The surface covered by this nanobody lay across helices and loops of an acyl carrier protein from Burkholderia. It combined a patch of hydrophobic side chains with neighbouring polar and charged ones.

Target sequence: MGNIDALDAVRTAIMQLHDVPTGQILPEHRLIEDLEMDSLALLELVMSLEECWQVSADRRQISSISTVLDLAAVLTRRC

Starting nanobody (VHH): QVQLQESGGGLVQAGGSLRLSCAASGNIFSILATGWYRQAPGKEREFVAAINRDGFTVYADSVKGRFTISRDNAKNTVYLQMNSLKPEDTAVYYCASNSHTYWGQGTQVTVSS

Backbone model:
């Protein structure tokens, strides 16, 4: 999966979960602080991308994902 | 609070190169990702490239292979190296970081044929 494709996949998944236009989801936005996702929403987002998620997320992996771009980076490694 | 300042724009002939700078000051340790955007007259602002703290990068298809985003942590500066410039790259270029909700003045890039 290319890096821009991973970014677009994350933006699409966020839009589907929160009904936010994709144009309002920037790579530098923080999932919690800027897009107002709580821990459950973040977990749901990660699980909605589960087709590519091959590693059991541990607490350190989840806590290291801060921005939209960070999640896209994870997607490129697992897909 | 984080302050970002763009610089490095100018007039260049097609095929030329420029390097833009996005210098950060203030609470720089809160910066997690930086993006470059551009806006040509009469067009919507469009995404150009982004980099996160781990060095992961994303480029718009229109610039991939010609532009390179990079970061110098010692200078708290993110760069956009623009090679093989085309007239279509003419725009005001902006940088932004996480949670910043306004756009500064930007830096004008003008590519003449």
């Amino acid at each position: 999966m290319g890096n821009i494709d991973a970014l677009d996949a994350v933006r699409t998944a966020i839009m589907q979960l929160h009904d936010v236009p994709t144009g309002q989801i920037l790579p530098e936005h923080r999932l919690i602080e800027d897009l107002e996702m709580d821990s459950l929403a973040l977990l749901e987002l990660v699980m909605s991308l589960e087709e590519c998620w091959q590693v059991s997320a541990d607490r350190r992996q989840i806590s290291s994902i801060s921005t939209v771009l960070d999640l896209a980076a994870v997607l490129t490694r697992r897909c | 609070q984080v302050q970002l300042q763009e610089s490095g724009g100018g007039l260049v002939q097609a095929g030329g190169s420029l390097r833009l700078s996005c210098a950060a000051s203030g609470n720089i340790f809160s910066i997690l990702a930086t993006g470059w955007y551009r806006q040509a007259p009469g067009k919507e602002r469009e995404f150009v490239a982004a980099i996160n703290r781990d060095g992961f990068t994303v480029y718009a298809d229109s610039v991939k292979g010609r532009f390179t985003i990079s970061r110098d942590n010692a200078k708290n500066t993110v760069y956009l190296q623009m090679n093989s410039l085309k007239p279509e790259d003419t725009a005001v270029y902006y940088c932004a970081s996480n949670s910043h909700t306004y756009w500064g003045q930007g830096t004008q890039v003008t590519v003449s044929s």

All structures and binding changes described here were computed, and none was measured in the lab. Residues are numbered sequentially along each chain, not by an antibody scheme.

In the starting model, the binder's CDR2 covered the target's helices around Asn3, Ile4, Leu7, Leu69 and Asp70. Binder framework residues Tyr37 and Phe47 reached the target loop holding Leu26, Pro27 and Glu28, while CDR1 and CDR3 met at the target's Arg30. Each round made one mutation in the template, meaning the best design so far, and was judged against it.

Round 1 put arginine in place of Ser97, in the binder's CDR3, and the variant was predicted to bind more weakly. Serine had only grazed the target's Glu28, and arginine did the same, forming no salt bridge despite its opposite charge. The contacts did not explain the loss, and serine stayed.

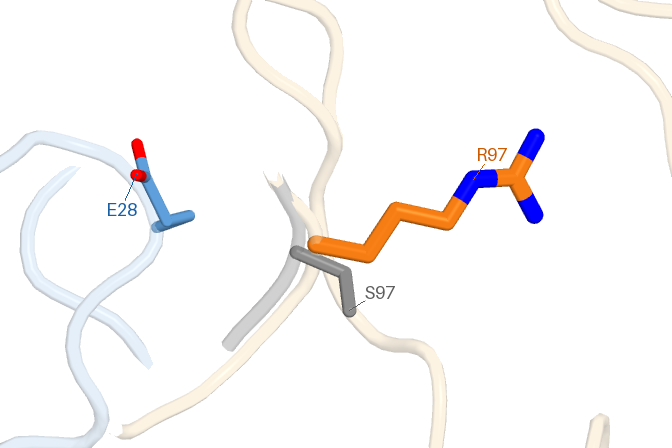
Arginine in place of binder Ser97 beside target Glu28, with the old side chain in gray, the new one in orange and the target in blue. These views use one predicted model apiece and draw its polar contacts as dashes; a bond that most other predictions lack is treated as absent in the text.

With asparagine in place of Ser99, also in CDR3, the design of round 2 was predicted to bind more tightly. Serine had made a hydrogen bond to the target's Arg30 and a backbone hydrogen bond to its Asp34. Asparagine gave these up and only brushed Arg30, but the binder's neighbouring Asn98 gained a backbone hydrogen bond to that arginine. The benefit may therefore have come from a better seating of the loop. This variant became the template.

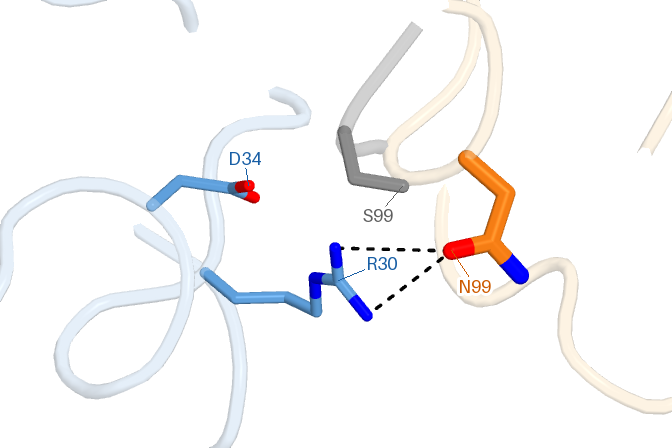
Asparagine in place of binder Ser99, with target Arg30 and Asp34.

Round 3 tried aspartate in place of Asn52, in CDR2, and predicted binding was far weaker. Asparagine had rested against the target's Leu69 and hydrogen-bonded to its Asp70. Aspartate has nearly the same shape, but it lacks the amide donor and would probably repel Asp70. The nanobody was modelled in a different pose, with Asp52 against the target's Leu43 and Met47 and in a salt bridge with its Arg59. The mutation was dropped.

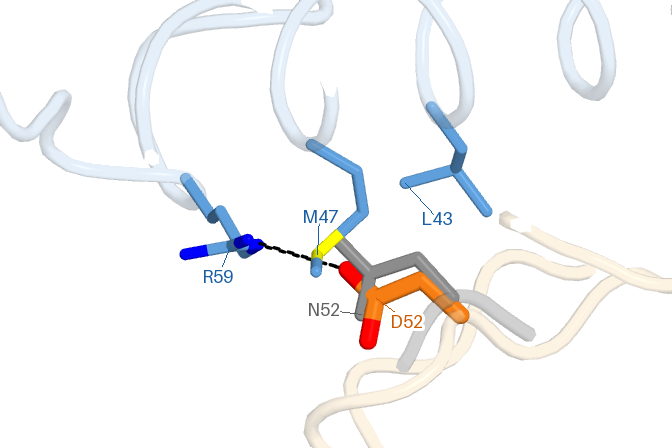
Aspartate in place of binder Asn52, with target Leu43, Met47 and Arg59, and the template overlaid on the variant's pose.

Asparagine in place of Val58, further along CDR2, gave a design in round 4 that was expected to bind much more weakly. Valine had nestled among the target's Asn3, Ile4, Leu7 and Leu69, a largely hydrophobic patch where an amide would probably be costly to bury. The binder adopted another pose, in which the asparagine touched and hydrogen-bonded to the target's Ser39. The template kept valine.

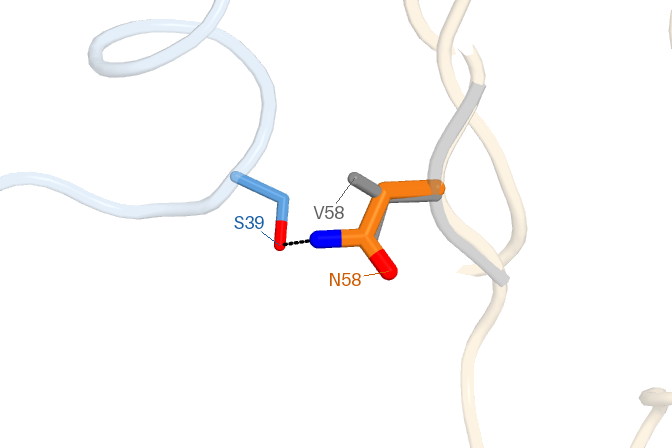
Asparagine in place of binder Val58, with target Ser39 and the template overlaid on the variant's pose.

In round 5, leucine in place of Thr57 left predicted binding about the same. This CDR2 residue hydrogen-bonded to the target's Asn3 through the backbone both before and after, which probably explains why the side chain mattered little. The template did not change.

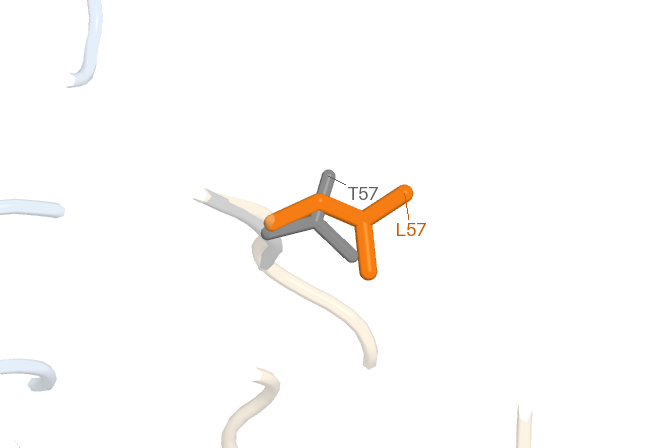
Leucine in place of binder Thr57, with no target residue near enough to draw.

Round 6 placed threonine in place of Ser97, and the variant was predicted to bind about as tightly as the template. Threonine adds only a methyl group, and like serine it made just a glancing contact with the target's Glu28. Serine was retained.

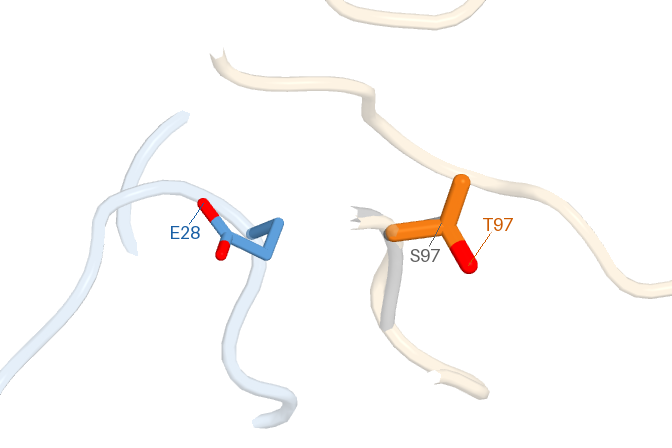
Threonine in place of binder Ser97, beside target Glu28.

Methionine in place of Ala96, in CDR3, made no clear difference to predicted binding in round 7. Alanine had scarcely reached the target's Glu28, whereas methionine lay against it. A nonpolar side chain has little to offer a carboxylate, which may be why the added contact brought no benefit. It was not carried forward.

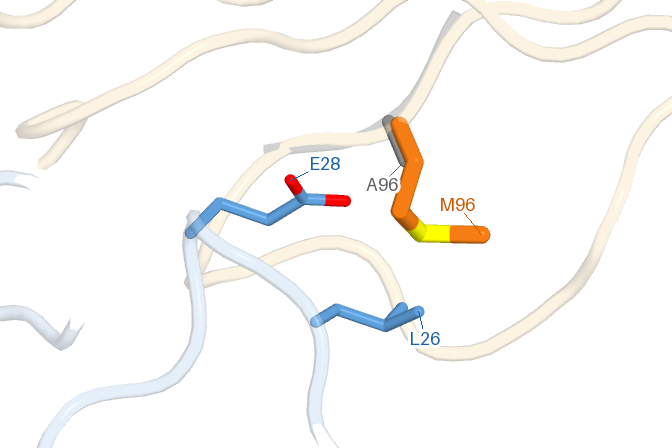
Methionine in place of binder Ala96, with target Leu26 and Glu28.

Round 8 introduced leucine in place of Gly35, at the end of CDR1, and the design was predicted to bind far more weakly. Glycine had been just within reach of the target's Glu28. The variant could not be placed on the target with confidence, so its contacts were unknown, but there was plausibly no room for so large a side chain. Glycine stayed.

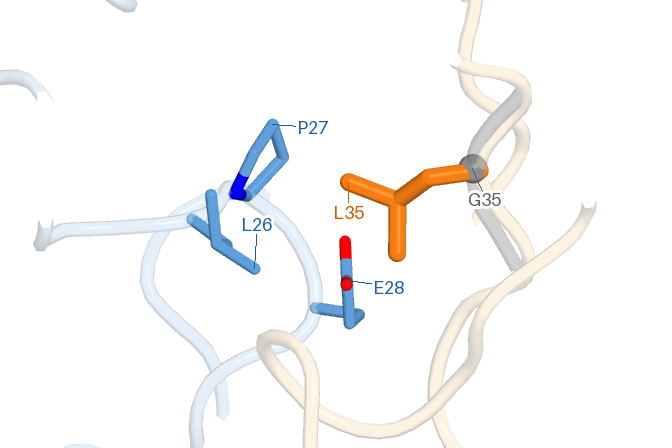
Leucine in place of binder Gly35, overlaid on the template's pose, with target Leu26, Pro27 and Glu28.

For valine in place of Tyr59, the mutation of round 9, computed binding was essentially unchanged. Both residues only skimmed the target's Ile4, suggesting that the aromatic ring at this CDR2 position did little for the interface. The template was left alone.

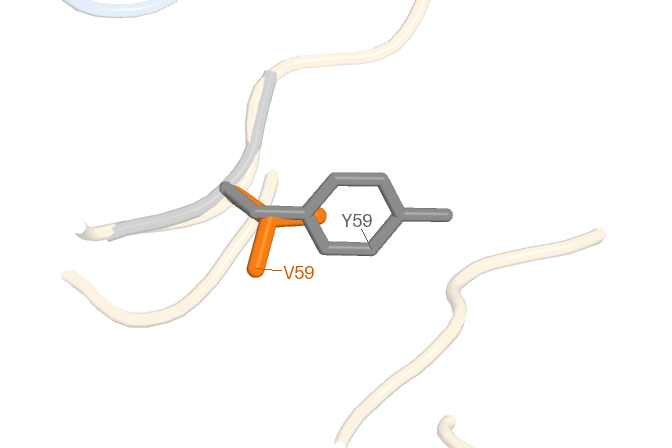
Valine in place of binder Tyr59, with no target residue within drawing distance.

Round 10 put tyrosine in place of Ala33, in CDR1, and predicted binding fell sharply. Alanine's methyl group had sat against the target's Glu28. No reliable pose emerged with tyrosine, probably because its ring could not fit where the two proteins approached so closely. The variant was set aside.

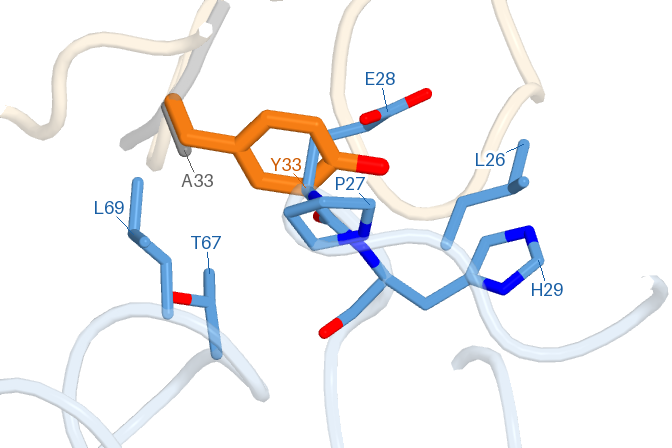
Tyrosine in place of binder Ala33, overlaid on the template's pose, with target residues including Pro27, Glu28, Thr67 and Leu69.

With serine in place of Val58, the design of round 11 was predicted to bind more weakly, though the drop was smaller than with asparagine. Valine's contacts with the target's Asn3, Ile4, Leu7 and Leu69 gave way to a different pose, with a hydrogen bond from serine to the target's Ser39. Both polar replacements had thus moved the binder, suggesting that hydrophobic packing here helped hold it in place. Valine remained.

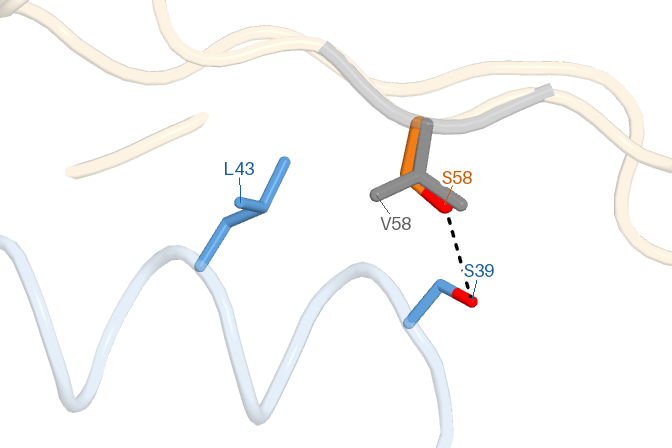
Serine in place of binder Val58, with target Ser39 and Leu43 and the template overlaid on the variant's pose.

Round 12 tested phenylalanine in place of Ala33, and this variant was expected to bind far more weakly. Where alanine had fitted against the target's Glu28, phenylalanine yielded no trustworthy model of the complex, and it was discarded. Since it lacks tyrosine's hydroxyl, bulk was the likelier problem for both.

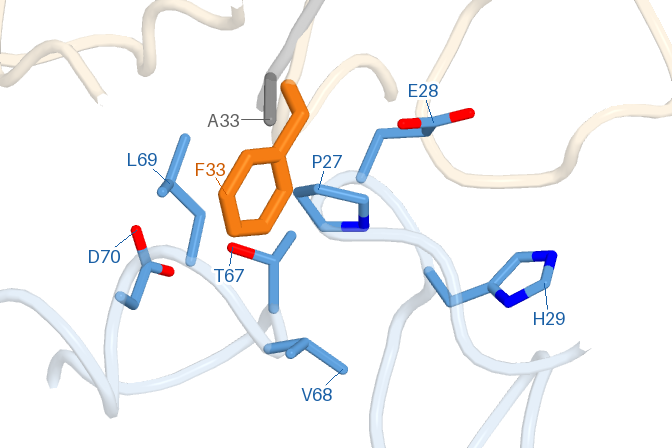
Phenylalanine in place of binder Ala33, overlaid on the template's pose, with target residues including Glu28, Thr67, Leu69 and Asp70.

Asparagine in place of Ala33 followed in round 13, with much weaker predicted binding. The side chain lay against the target's Thr67 instead of its Glu28. The binder's Leu32 also lost its hold on the target's Arg30 and Thr67, and the binder's Phe47 came away from the target's Ile4. Even a modest increase in size apparently disturbed the surrounding fit, and alanine was kept.

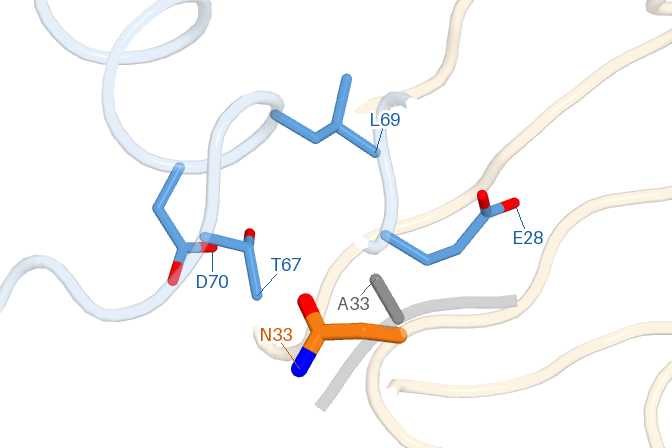
Asparagine in place of binder Ala33, with target Glu28, Thr67, Leu69 and Asp70.

Round 14 put asparagine in place of Ala96, and the design was predicted to bind more tightly. Alanine's marginal contact with the target's Glu28 became close packing and a hydrogen bond. Methionine had also reached this glutamate without benefit, so the gain probably came from the amide, which can donate a hydrogen bond to a carboxylate. This design, carrying both Asn96 and Asn99, became the template.

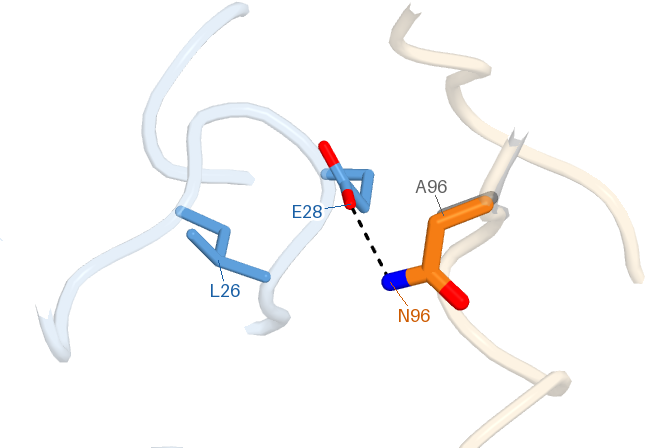
Asparagine in place of binder Ala96, with target Leu26 and Glu28.

In round 15, glycine in place of Asn52 greatly weakened predicted binding. Removing the side chain took away the contact with the target's Leu69 and the hydrogen bond to its Asp70, and in the altered pose glycine merely grazed the target's Leu43 and Met47. Glycine is uncharged, so repulsion alone could not account for the sensitivity of this position. The mutation was not kept.

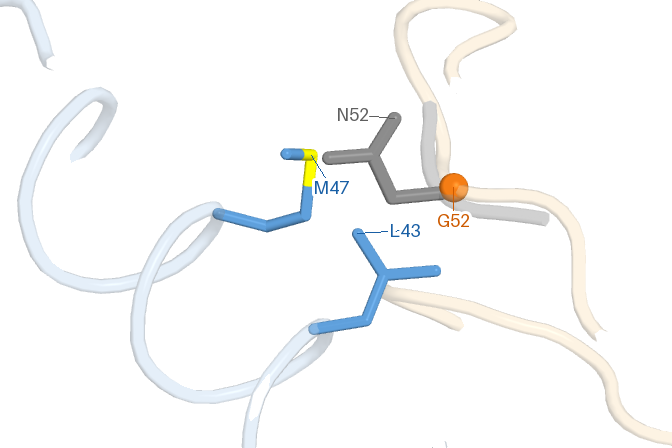
Glycine in place of binder Asn52, with target Leu43 and Met47 and the template overlaid on the variant's pose.

Round 16 tried aspartate in place of Asn52 on the template that now held Asn96, and it was again predicted to bind far more weakly. Contacts with the target's Leu69 and Asp70 were exchanged for a different pose against its Leu43, Met47 and Arg59, including a salt bridge to the arginine. An attractive pairing evidently did not make up for the lost interface, and asparagine stayed.

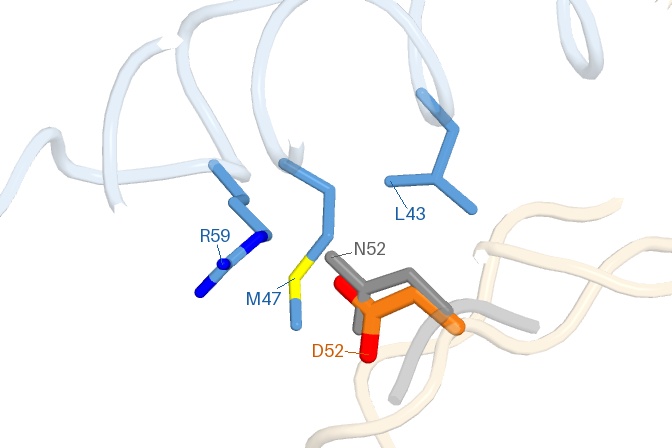
Aspartate in place of binder Asn52 near target Leu43, Met47 and Arg59, with the template overlaid on the variant's pose.

Tyrosine in place of Asn52, in round 17, was computed to bind much more weakly and was dropped. Asparagine had fitted against the target's Leu69 and Asp70, but this variant had no dependable pose. Tyrosine can donate a hydrogen bond, though its ring was probably too large to present the donor in the same spot.

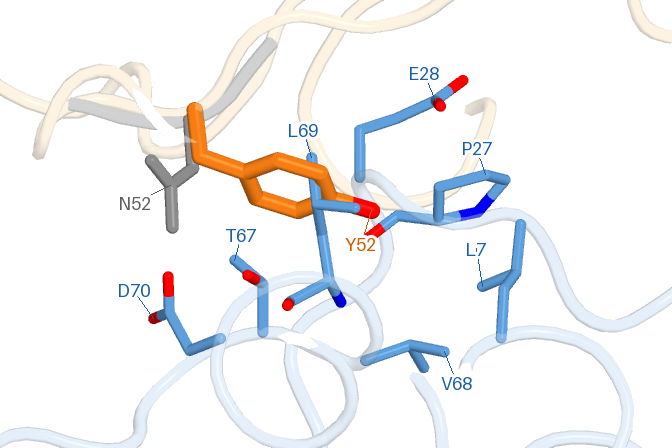
Tyrosine in place of binder Asn52, overlaid on the template's pose, with target residues including Thr67, Leu69 and Asp70.

Round 18 put histidine in place of Tyr59, and predicted binding held about level. Like tyrosine and valine, histidine only brushed the target's Ile4, consistent with a tolerant position on the rim of the interface. The template kept tyrosine.

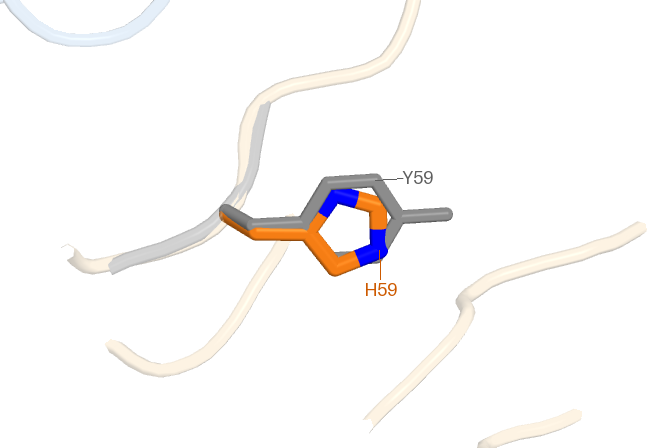
Histidine in place of binder Tyr59, with no target residue close enough to show.

The best design overall was the template from round 14, with asparagine in place of both Ala96 and Ser99. It was predicted to bind far more tightly than the starting nanobody, and its interface was modelled with confidence.

Final sequence: QVQLQESGGGLVQAGGSLRLSCAASGNIFSILATGWYRQAPGKEREFVAAINRDGFTVYADSVKGRFTISRDNAKNTVYLQMNSLKPEDTAVYYCNSNNHTYWGQGTQVTVSS

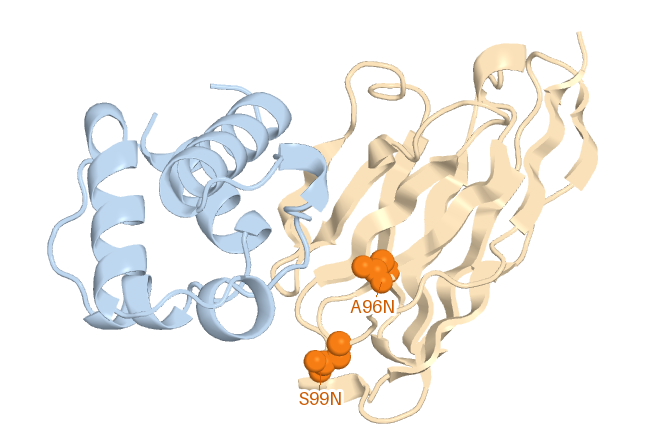
The whole final complex, with the target in pale blue, the binder in pale orange and the changed side chains, Asn96 and Asn99, as orange spheres.

On the target's helices, the predictions favored a hydrophobic side chain such as valine at binder position 58, against the target's Ile4, Leu7 and Leu69. At binder position 52 they favored asparagine, a compact, neutral donor for the target's Asp70. The binder's Phe47 and Phe56 added broad aromatic packing, although neither was varied.

On the target's loops, the predictions favored hydrogen-bond donors around Glu28, supplied by the binder's Asn96 and its unvaried Tyr37, with very small residues nearby at binder positions 33 and 35. They also favored asparagine at binder position 99, which came with a backbone hydrogen bond between the binder's Asn98 and the target's Arg30. The binder's Leu32, Ala50 and Trp103, all untested, completed the packing on these loops.

The changes to avoid, according to the predictions, were added bulk at binder positions 33 and 35, polar residues at 58, loss of the amide at 52 and arginine at 97. Binder positions 57 and 59, where the contact was through the backbone or only glancing, tolerated the replacements tried but gained nothing from them.